Scientist: The target is a Roadblock/LAMTOR2 domain-containing protein from Actinomycetota, possibly just one domain of it. The site centers on a helix, the loop after it and the following strand.

The target sequence is: MEPKAALDELTELSSQIEAAAILDDEAGVAASTFADSTRAERFADVVRKLLHAAEEVAGRAPARLRAATSGGSVFVVREGGRTIAATTGRSPTVGLVLYDLRTCLRSLEGDVVEEARAAG

The starting antibody Fv is: VH: QVQLVQSGAEVKKPGASVKVSCKASGYTFTDYPMNWMRQAPGQGLEWMGWILPKKYLMTYADKFQGRVTFTLDTSISTAYMELSRLRSDDTAVYYCARGIGERLNVSEYWGQGTLVTVSS VL: DVVMTQSPLSLPVTLGQPASISCRSSQSLLNKKGKTKLHWYLQKPGQSPQLLIYLASNRASGVPDRFSGSGSGTDFTLKISRVEAEDVGVYYCMQSVEYPDTFGQGTKLEIK

In silico complex, binder last:
Amino acid sequence: MEPKAALDELTELSSQIEAAAILDDEAGVAASTFADSTRAERFADVVRKLLHAAEEVAGRAPARLRAATSGGSVFVVREGGRTIAATTGRSPTVGLVLYDLRTCLRSLEGDVVEEARAAG
Amino acid sequence: QVQLVQSGAEVKKPGASVKVSCKASGYTFTDYPMNWMRQAPGQGLEWMGWILPKKYLMTYADKFQGRVTFTLDTSISTAYMELSRLRSDDTAVYYCARGIGERLNVSEYWGQGTLVTVSS
Amino acid sequence: DVVMTQSPLSLPVTLGQPASISCRSSQSLLNKKGKTKLHWYLQKPGQSPQLLIYLASNRASGVPDRFSGSGSGTDFTLKISRVEAEDVGVYYCMQSVEYPDTFGQGTKLEIK
Repeated sequence: MEPKAALDELTELSSQIEAAAILDDEAGVAASTFADSTRAERFADVVRKLLHAAEEVAGRAPARLRAATSGGSVFVVREGGRTIAATTGRSPTVGLVLYDLRTCLRSLEGDVVEEARAAG
Repeated sequence: QVQLVQSGAEVKKPGASVKVSCKASGYTFTDYPMNWMRQAPGQGLEWMGWILPKKYLMTYADKFQGRVTFTLDTSISTAYMELSRLRSDDTAVYYCARGIGERLNVSEYWGQGTLVTVSS
Repeated sequence: DVVMTQSPLSLPVTLGQPASISCRSSQSLLNKKGKTKLHWYLQKPGQSPQLLIYLASNRASGVPDRFSGSGSGTDFTLKISRVEAEDVGVYYCMQSVEYPDTFGQGTKLEIK
């Protein structure tokens, strides 16, 4: 599935995700829900700074990262050389948000893995 | 002197939640990462995740995703770990431990531990 | 997950004699920056774990120099040059190269 189409599906399926972007390791923003590229790139910069901070803490960036703020949370999920990040409100259902983000990333690989979607 | 003082032992029924506190003193709370570990009776140690208070940035071990939440109250230099939907195999001593530094997250100072017993 | 395997699991030692504990990992613990992310802890009876050695060979503050760590790649050793009564407890190796951080199963050191 193309990155933009994957984000469109994600935002239709998840009511808790306010904004999202898919990042490539080298190229920056592959797709986003932001209205313009300036906002998308500012969000990508925040995401890169969070991943860098996590890497400095433990020597490697984790596959799943959350930063809580007074206005909500930023979630980052990494898999298969790609990164997806999203914003939520203050009280997200953390497990569901992380699952939805991972599922979105996996849809970019062409064939969809059935394992986590057994019911769907 | 660096000191981590944890809340007292708890007895819980399956399905309940527990929230363990870890009060820090003797250092600048926000400058150091905090790890959480647990140790089942007669077993080894298990890492649960870390939080960096300065950025409210955290990651959890995949095993605990959806059940564990780390929070902070920086006004009283206290970290919290909440584990929900408790099962009997969650019976363990739970530890907080401070890393050596923001960029060297090796658990150097440990709290005294909090025994959580989950029984019918 | 990185599997950490310790041997022996039980180590009876005579006071004043040397002791050696082995830890083997299922993959290299050398990170991209050339640091070996292997650490050793001691948990004395009834106490919380305490850090002994970090990054394979650095003694933590206050740890006597009779404790030393060595090894690289996947094979690591903690040595105690002369065991004292206060060294009784369970020794754990731990890796922090890959998430989740994982511990060995422990080596219980006892005085014969």

Colleague: Every effect on binding here is a computational judgment drawn from a predicted structure, and neither is measured. Numbering runs sequentially along each chain, without an antibody numbering scheme.

Scientist: What does heavy-chain Tyr56Trp do in CDR-H2?

Colleague: It is predicted to be harmless, with no real gain, so the starting design remains the parent. Either residue rests against target Ala68 and shares a backbone hydrogen bond with it, which needs no particular ring.

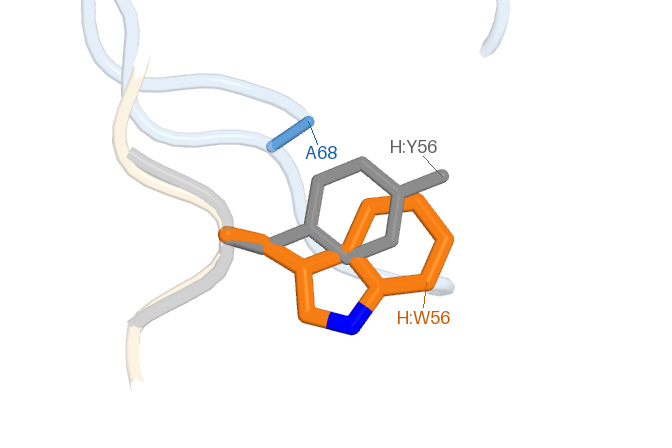
Heavy-chain Tyr56Trp, with the old side chain gray, the new one orange and target Ala68 blue. In every panel, a dashed line is a polar contact in that particular model; the text follows the consensus of the predictions, so the two can differ.

Scientist: And heavy-chain Met58Asp, in the same loop?

Colleague: Predicted binding is much weaker. Methionine lies against target Arg66 while their backbones hydrogen-bond. Aspartate might seem a natural partner for arginine, but this variant cannot be placed reliably. Losing the long nonpolar side chain may be the cost.

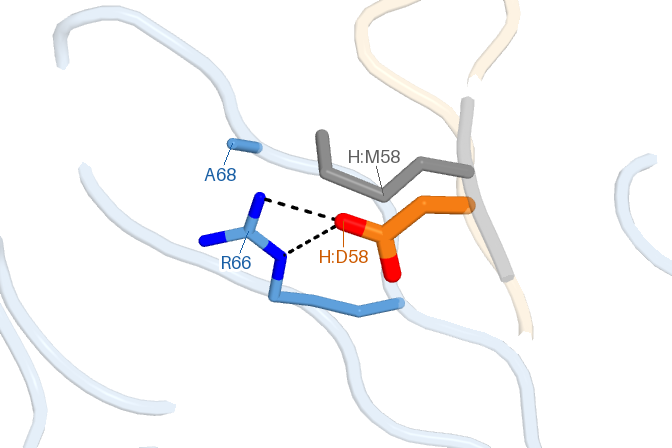
Heavy-chain Met58Asp beside target Arg66 and Ala68.

Scientist: How about heavy-chain Leu104Ser in CDR-H3?

Colleague: That is predicted to be very harmful. Leucine only grazes target Val57, yet with serine the binding arrangement becomes uncertain. So light a contact hardly explains it; perhaps a hydrophobic residue supports the loop's shape.

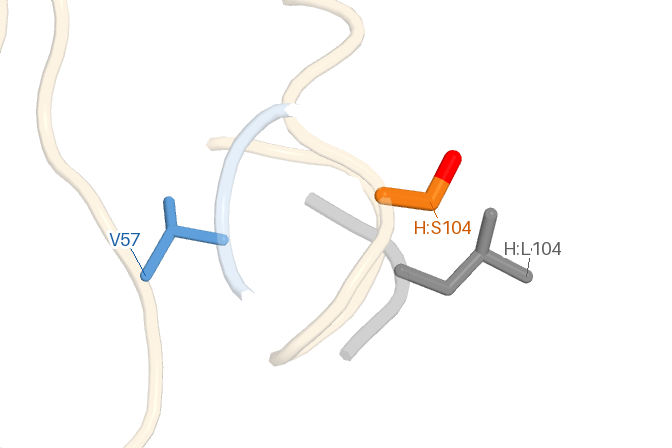
Heavy-chain Leu104Ser near target Val57.

Scientist: What about heavy-chain Thr59Asn + light-chain Glu98Arg?

Colleague: Predicted binding is far weaker. In the parent, the CDR-H2 threonine touches target Pro62 and hydrogen-bonds to the target's Arg64 backbone, while the CDR-L3 glutamate brushes target Arg60. The variant has no dependable placement. Lost threonine contacts or repulsion between arginines could contribute, but the pair cannot separate them.

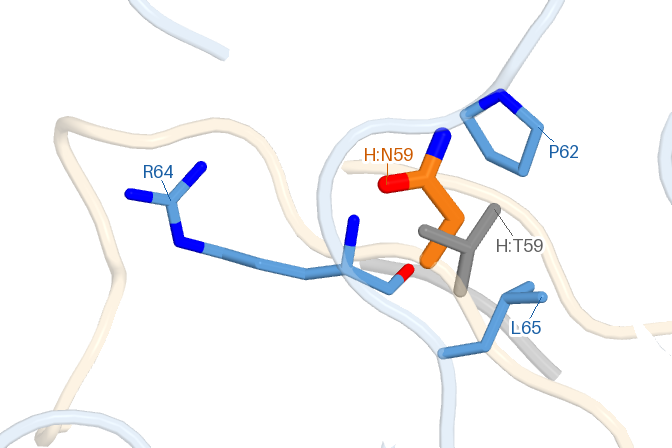
Heavy-chain Thr59Asn with target Pro62, Arg64 and Leu65.

Scientist: What happens with light-chain Tyr99Trp in CDR-L3?

Colleague: It is predicted to be strongly harmful. Tyrosine sits against Arg60 and Pro62 in the target's loop. Tryptophan may be too bulky there, though the modelled complex is too uncertain to show its contacts.

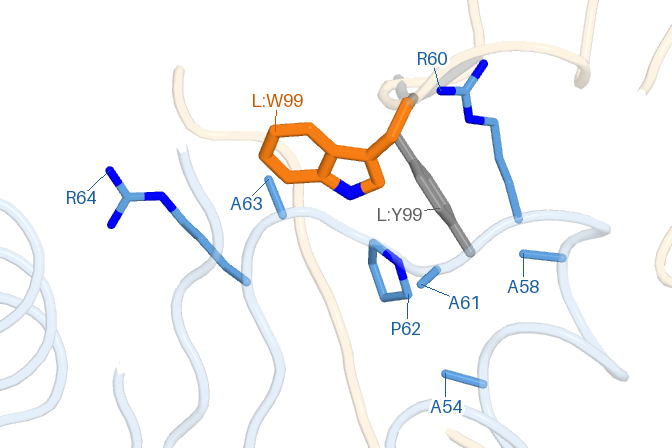
Light-chain Tyr99Trp by the target loop around Arg60 and Pro62.

Scientist: And the opposite exchange in CDR-H2, heavy-chain Trp50Tyr?

Colleague: Predicted binding is much weaker, so tryptophan stays. It covers Ala54 and Val57 on the target helix, whereas the tyrosine variant finds no convincing position. A smaller, more polar ring probably covers this nonpolar patch less well.

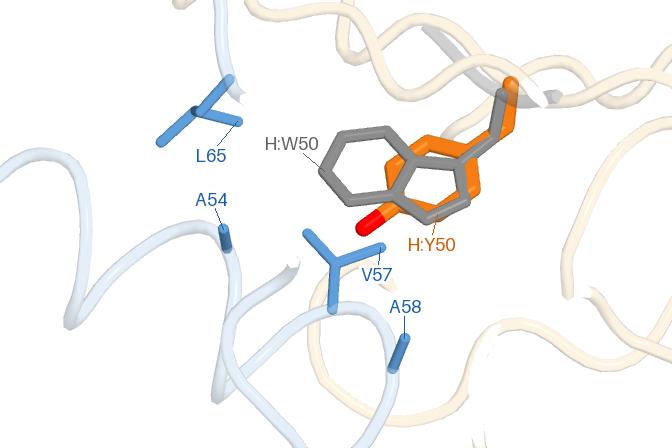
Heavy-chain Trp50Tyr overlaid on the parent's pose, with target Ala54, Val57, Ala58 and Leu65.

Scientist: What does heavy-chain Pro33Val do in CDR-H1?

Colleague: Predicted binding is about the same, and the parent is kept. Both small nonpolar residues meet target Val57. Shifts elsewhere may cancel out: heavy-chain Trp50 gains contact with target Ala58, for example, while heavy-chain Asn105 loses its backbone bond to target Val57.

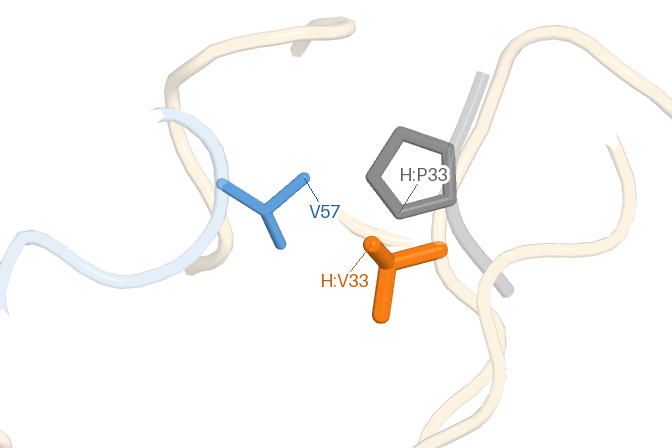
Heavy-chain Pro33Val beside target Val57.

Scientist: How does heavy-chain Lys55Leu fare in CDR-H2?

Colleague: Predicted binding is stronger, and this variant becomes the parent. Lysine leans on target Ala53; leucine lightly touches target Leu50, Ala53, Ala67 and Ala68. Those are all nonpolar, so an uncharged hydrocarbon side chain plausibly suits them better.

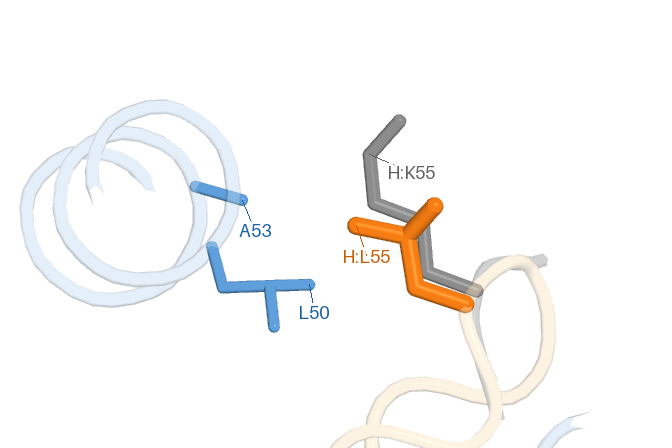
Heavy-chain Lys55Leu with target Leu50 and Ala53.

Scientist: And nearby heavy-chain Leu52Tyr?

Colleague: It is predicted to be neutral and is not carried forward. Either side chain contacts target Val57. Heavy-chain Trp50 picks up target Ala58, but light-chain Lys37 loses its hydrogen bond to that residue's backbone, possibly an even trade.

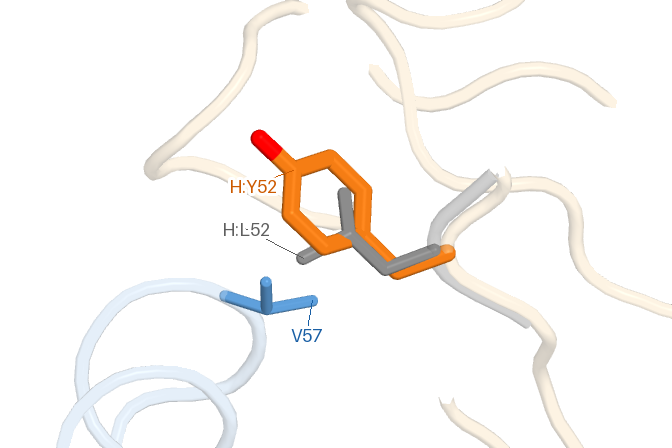
Heavy-chain Leu52Tyr next to target Val57.

Scientist: What about heavy-chain Leu57Pro + Leu104Phe?

Colleague: Together they are predicted to be very harmful, leaving no trustworthy arrangement. In CDR-H2, heavy-chain Leu57 nestles among target Leu50, Ala54, Leu65 and Ala67, while heavy-chain Leu104 skims target Glu56 and Val57. Proline could distort the backbone or phenylalanine could crowd CDR-H3; neither can be singled out.

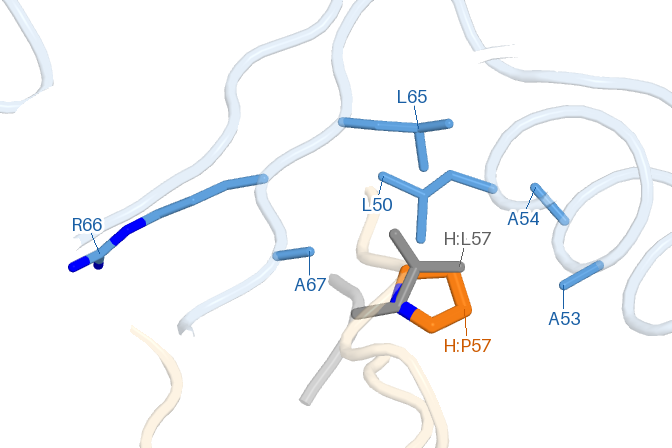
Heavy-chain Leu57Pro overlaid on the parent's pose, near target Leu50, Ala54, Leu65 and Ala67.

Scientist: And heavy-chain Leu57Val alone?

Colleague: Predicted binding is far weaker here too, and the variant's placement is unresolved. Valine is hydrophobic but shorter, suggesting that leucine's reach between the target's helix and strand matters.

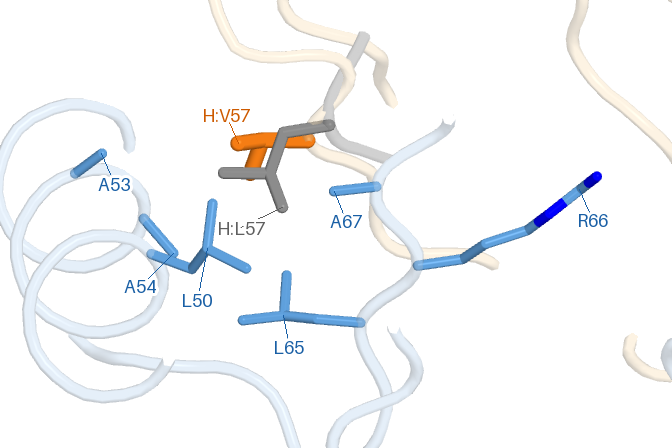
Heavy-chain Leu57Val overlaid on the parent's pose, near target Leu50, Ala54, Leu65 and Ala67.

Scientist: What does light-chain Tyr99Trp do in the current parent?

Colleague: Again, predicted binding is much weaker. Tryptophan still meets target Arg60 and Pro62, but lacks tyrosine's hydrogen bond to the Arg60 backbone and its contact with target Ala61. Despite new contacts elsewhere, heavy-chain Leu57, Met58 and Thr59 all lose interactions, suggesting that the larger ring shifts the interface.

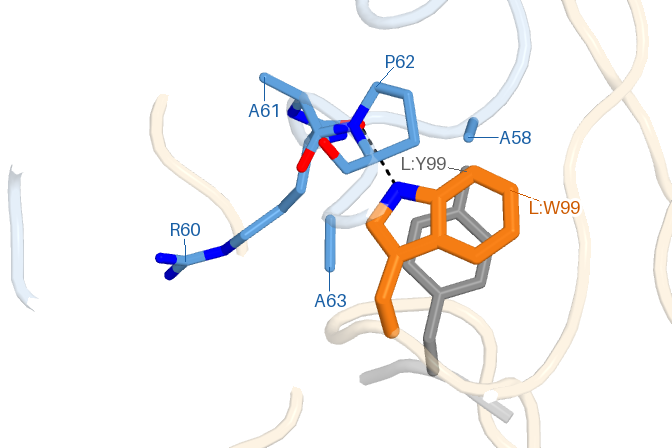
Light-chain Tyr99Trp with target Arg60, Ala61 and Pro62.

Scientist: How about heavy-chain Tyr56Leu + light-chain Asn31Arg?

Colleague: The pair is predicted to be harmful. Leucine preserves the contacts with target Ala68. In CDR-L1, asparagine just reaches target Gly59, whereas arginine sits near target Arg60. Repulsion is a plausible cause, although light-chain Glu98 gains a salt bridge to that same target arginine and neither mutation is tested alone.

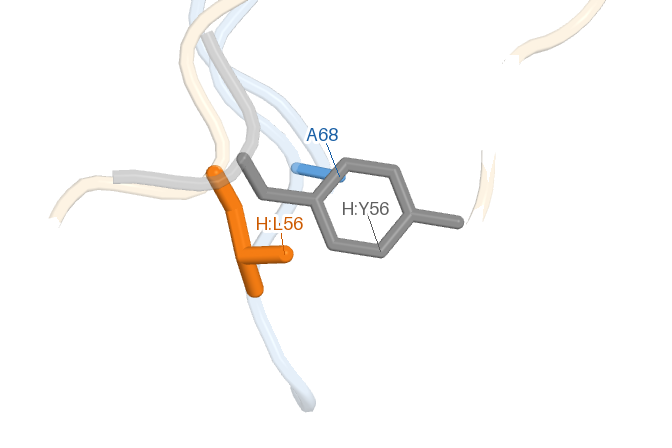
Heavy-chain Tyr56Leu beside target Ala68.

Scientist: And heavy-chain Tyr56Arg + light-chain Lys32Asn?

Colleague: Predicted binding is stronger, so both enter the parent. Arginine keeps the backbone bond and packing with target Ala68. The CDR-L1 mutation trades a salt bridge to target Glu55 for faint contact with target Glu55 and Gly59. These contacts do not explain the gain, and either mutation could be responsible.

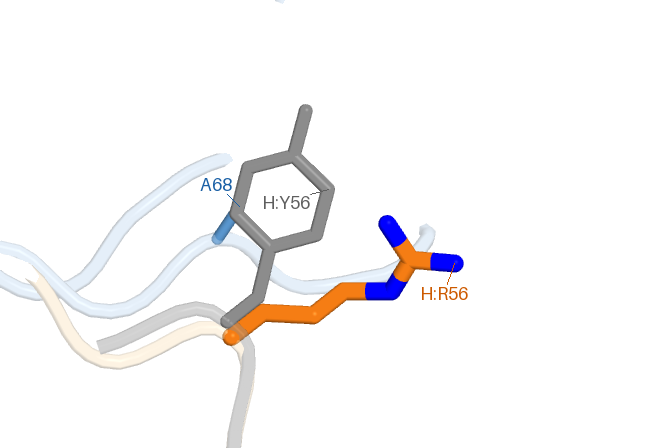
Heavy-chain Tyr56Arg beside target Ala68.

Scientist: What happens with heavy-chain Glu102Thr in CDR-H3?

Colleague: It is predicted to be severely harmful. Glutamate brushes target Glu56 and Val57, and threonine only the latter. Heavy-chain Trp50 also loses its packing against target Val57, as does heavy-chain Leu57 against target Ala53, so the damage may be indirect.

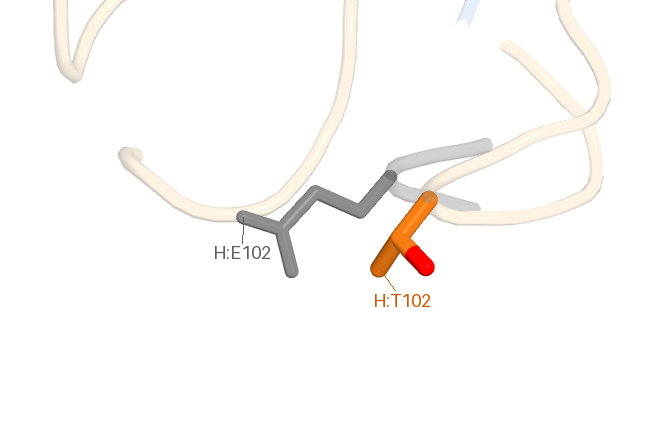
A close-up of heavy-chain Glu102Thr.

Scientist: What about heavy-chain Leu55Ile + light-chain Tyr99Pro?

Colleague: Predicted binding is much weaker. Isoleucine makes glancing contacts much like leucine's. Proline keeps target Pro62 but loses the hydrogen bond to the target's Arg60 backbone. Heavy-chain Asn105 loses its backbone bond too, although light-chain Lys33 gains a salt bridge with target Glu56. Removing tyrosine may matter, but its effect is not isolated.

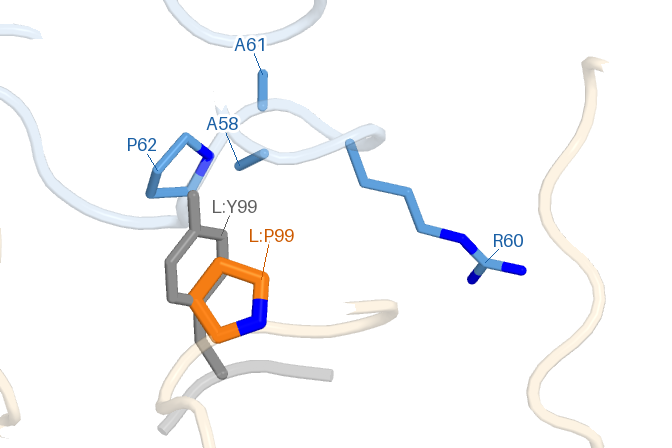
Light-chain Tyr99Pro with target Ala58, Arg60, Ala61 and Pro62.

Scientist: And heavy-chain Leu104Val?

Colleague: It is predicted to be helpful and is kept. Where leucine only grazes target Val57, valine forms a backbone hydrogen bond with it. Heavy-chain Glu102 and Arg103 gain backbone bonds to target Glu56, and that arginine adds a salt bridge to target Glu55. Given serine's result, a compact but still hydrophobic residue may let CDR-H3 settle against the helix.

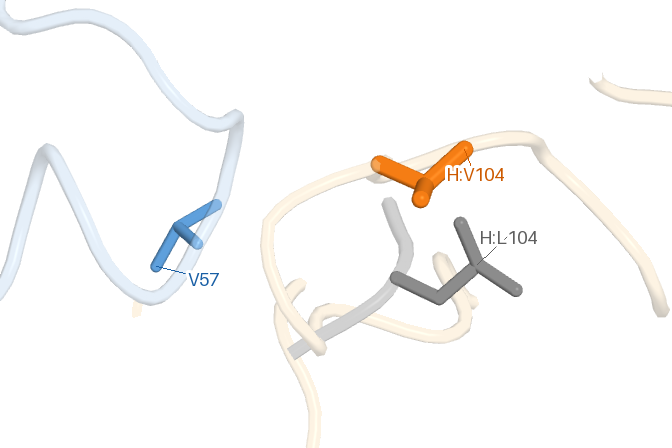
Heavy-chain Leu104Val near target Val57.

Scientist: Which design comes out best overall?

Colleague: The one carrying heavy-chain Lys55Leu + Tyr56Arg + Leu104Val and light-chain Lys32Asn. Its predicted binding is far stronger than the starting design's, and its interface is modelled with confidence.

Its sequence is: VH: QVQLVQSGAEVKKPGASVKVSCKASGYTFTDYPMNWMRQAPGQGLEWMGWILPKLRLMTYADKFQGRVTFTLDTSISTAYMELSRLRSDDTAVYYCARGIGERVNVSEYWGQGTLVTVSS VL: DVVMTQSPLSLPVTLGQPASISCRSSQSLLNNKGKTKLHWYLQKPGQSPQLLIYLASNRASGVPDRFSGSGSGTDFTLKISRVEAEDVGVYYCMQSVEYPDTFGQGTKLEIK

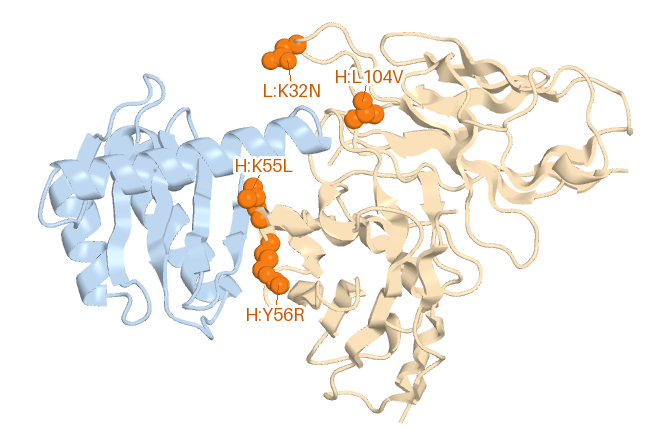
The final complex, with the target pale blue, the antibody pale orange and mutated side chains as orange spheres.

Scientist: So what does this target want from a binder?

Colleague: The predictions favor hydrophobic cover for the target's helix and adjacent strand, with heavy-chain Trp50 and Leu57 central and leucine preferred over lysine at heavy-chain 55. CDR-H2 pairs with the strand's backbone, where heavy-chain 56 keeps its bond with varied side chains, while methionine is favored over aspartate at heavy-chain 58.

They also favor heavy-chain Glu102 and a compact Val104, with CDR-H3 hydrogen-bonding to the helix end and heavy-chain Arg103 meeting target Glu55 and Glu56. At the target's loop, light-chain Tyr99 supplies both packing and a hydrogen bond, and light-chain Asp101 pairs with target Arg60.

They disfavor shrinking heavy-chain Trp50 or Leu57, threonine at heavy-chain 102, serine at heavy-chain 104 and enlarging light-chain Tyr99. Extra positive charge near target Arg60 also looks risky, though that evidence comes only from paired mutations.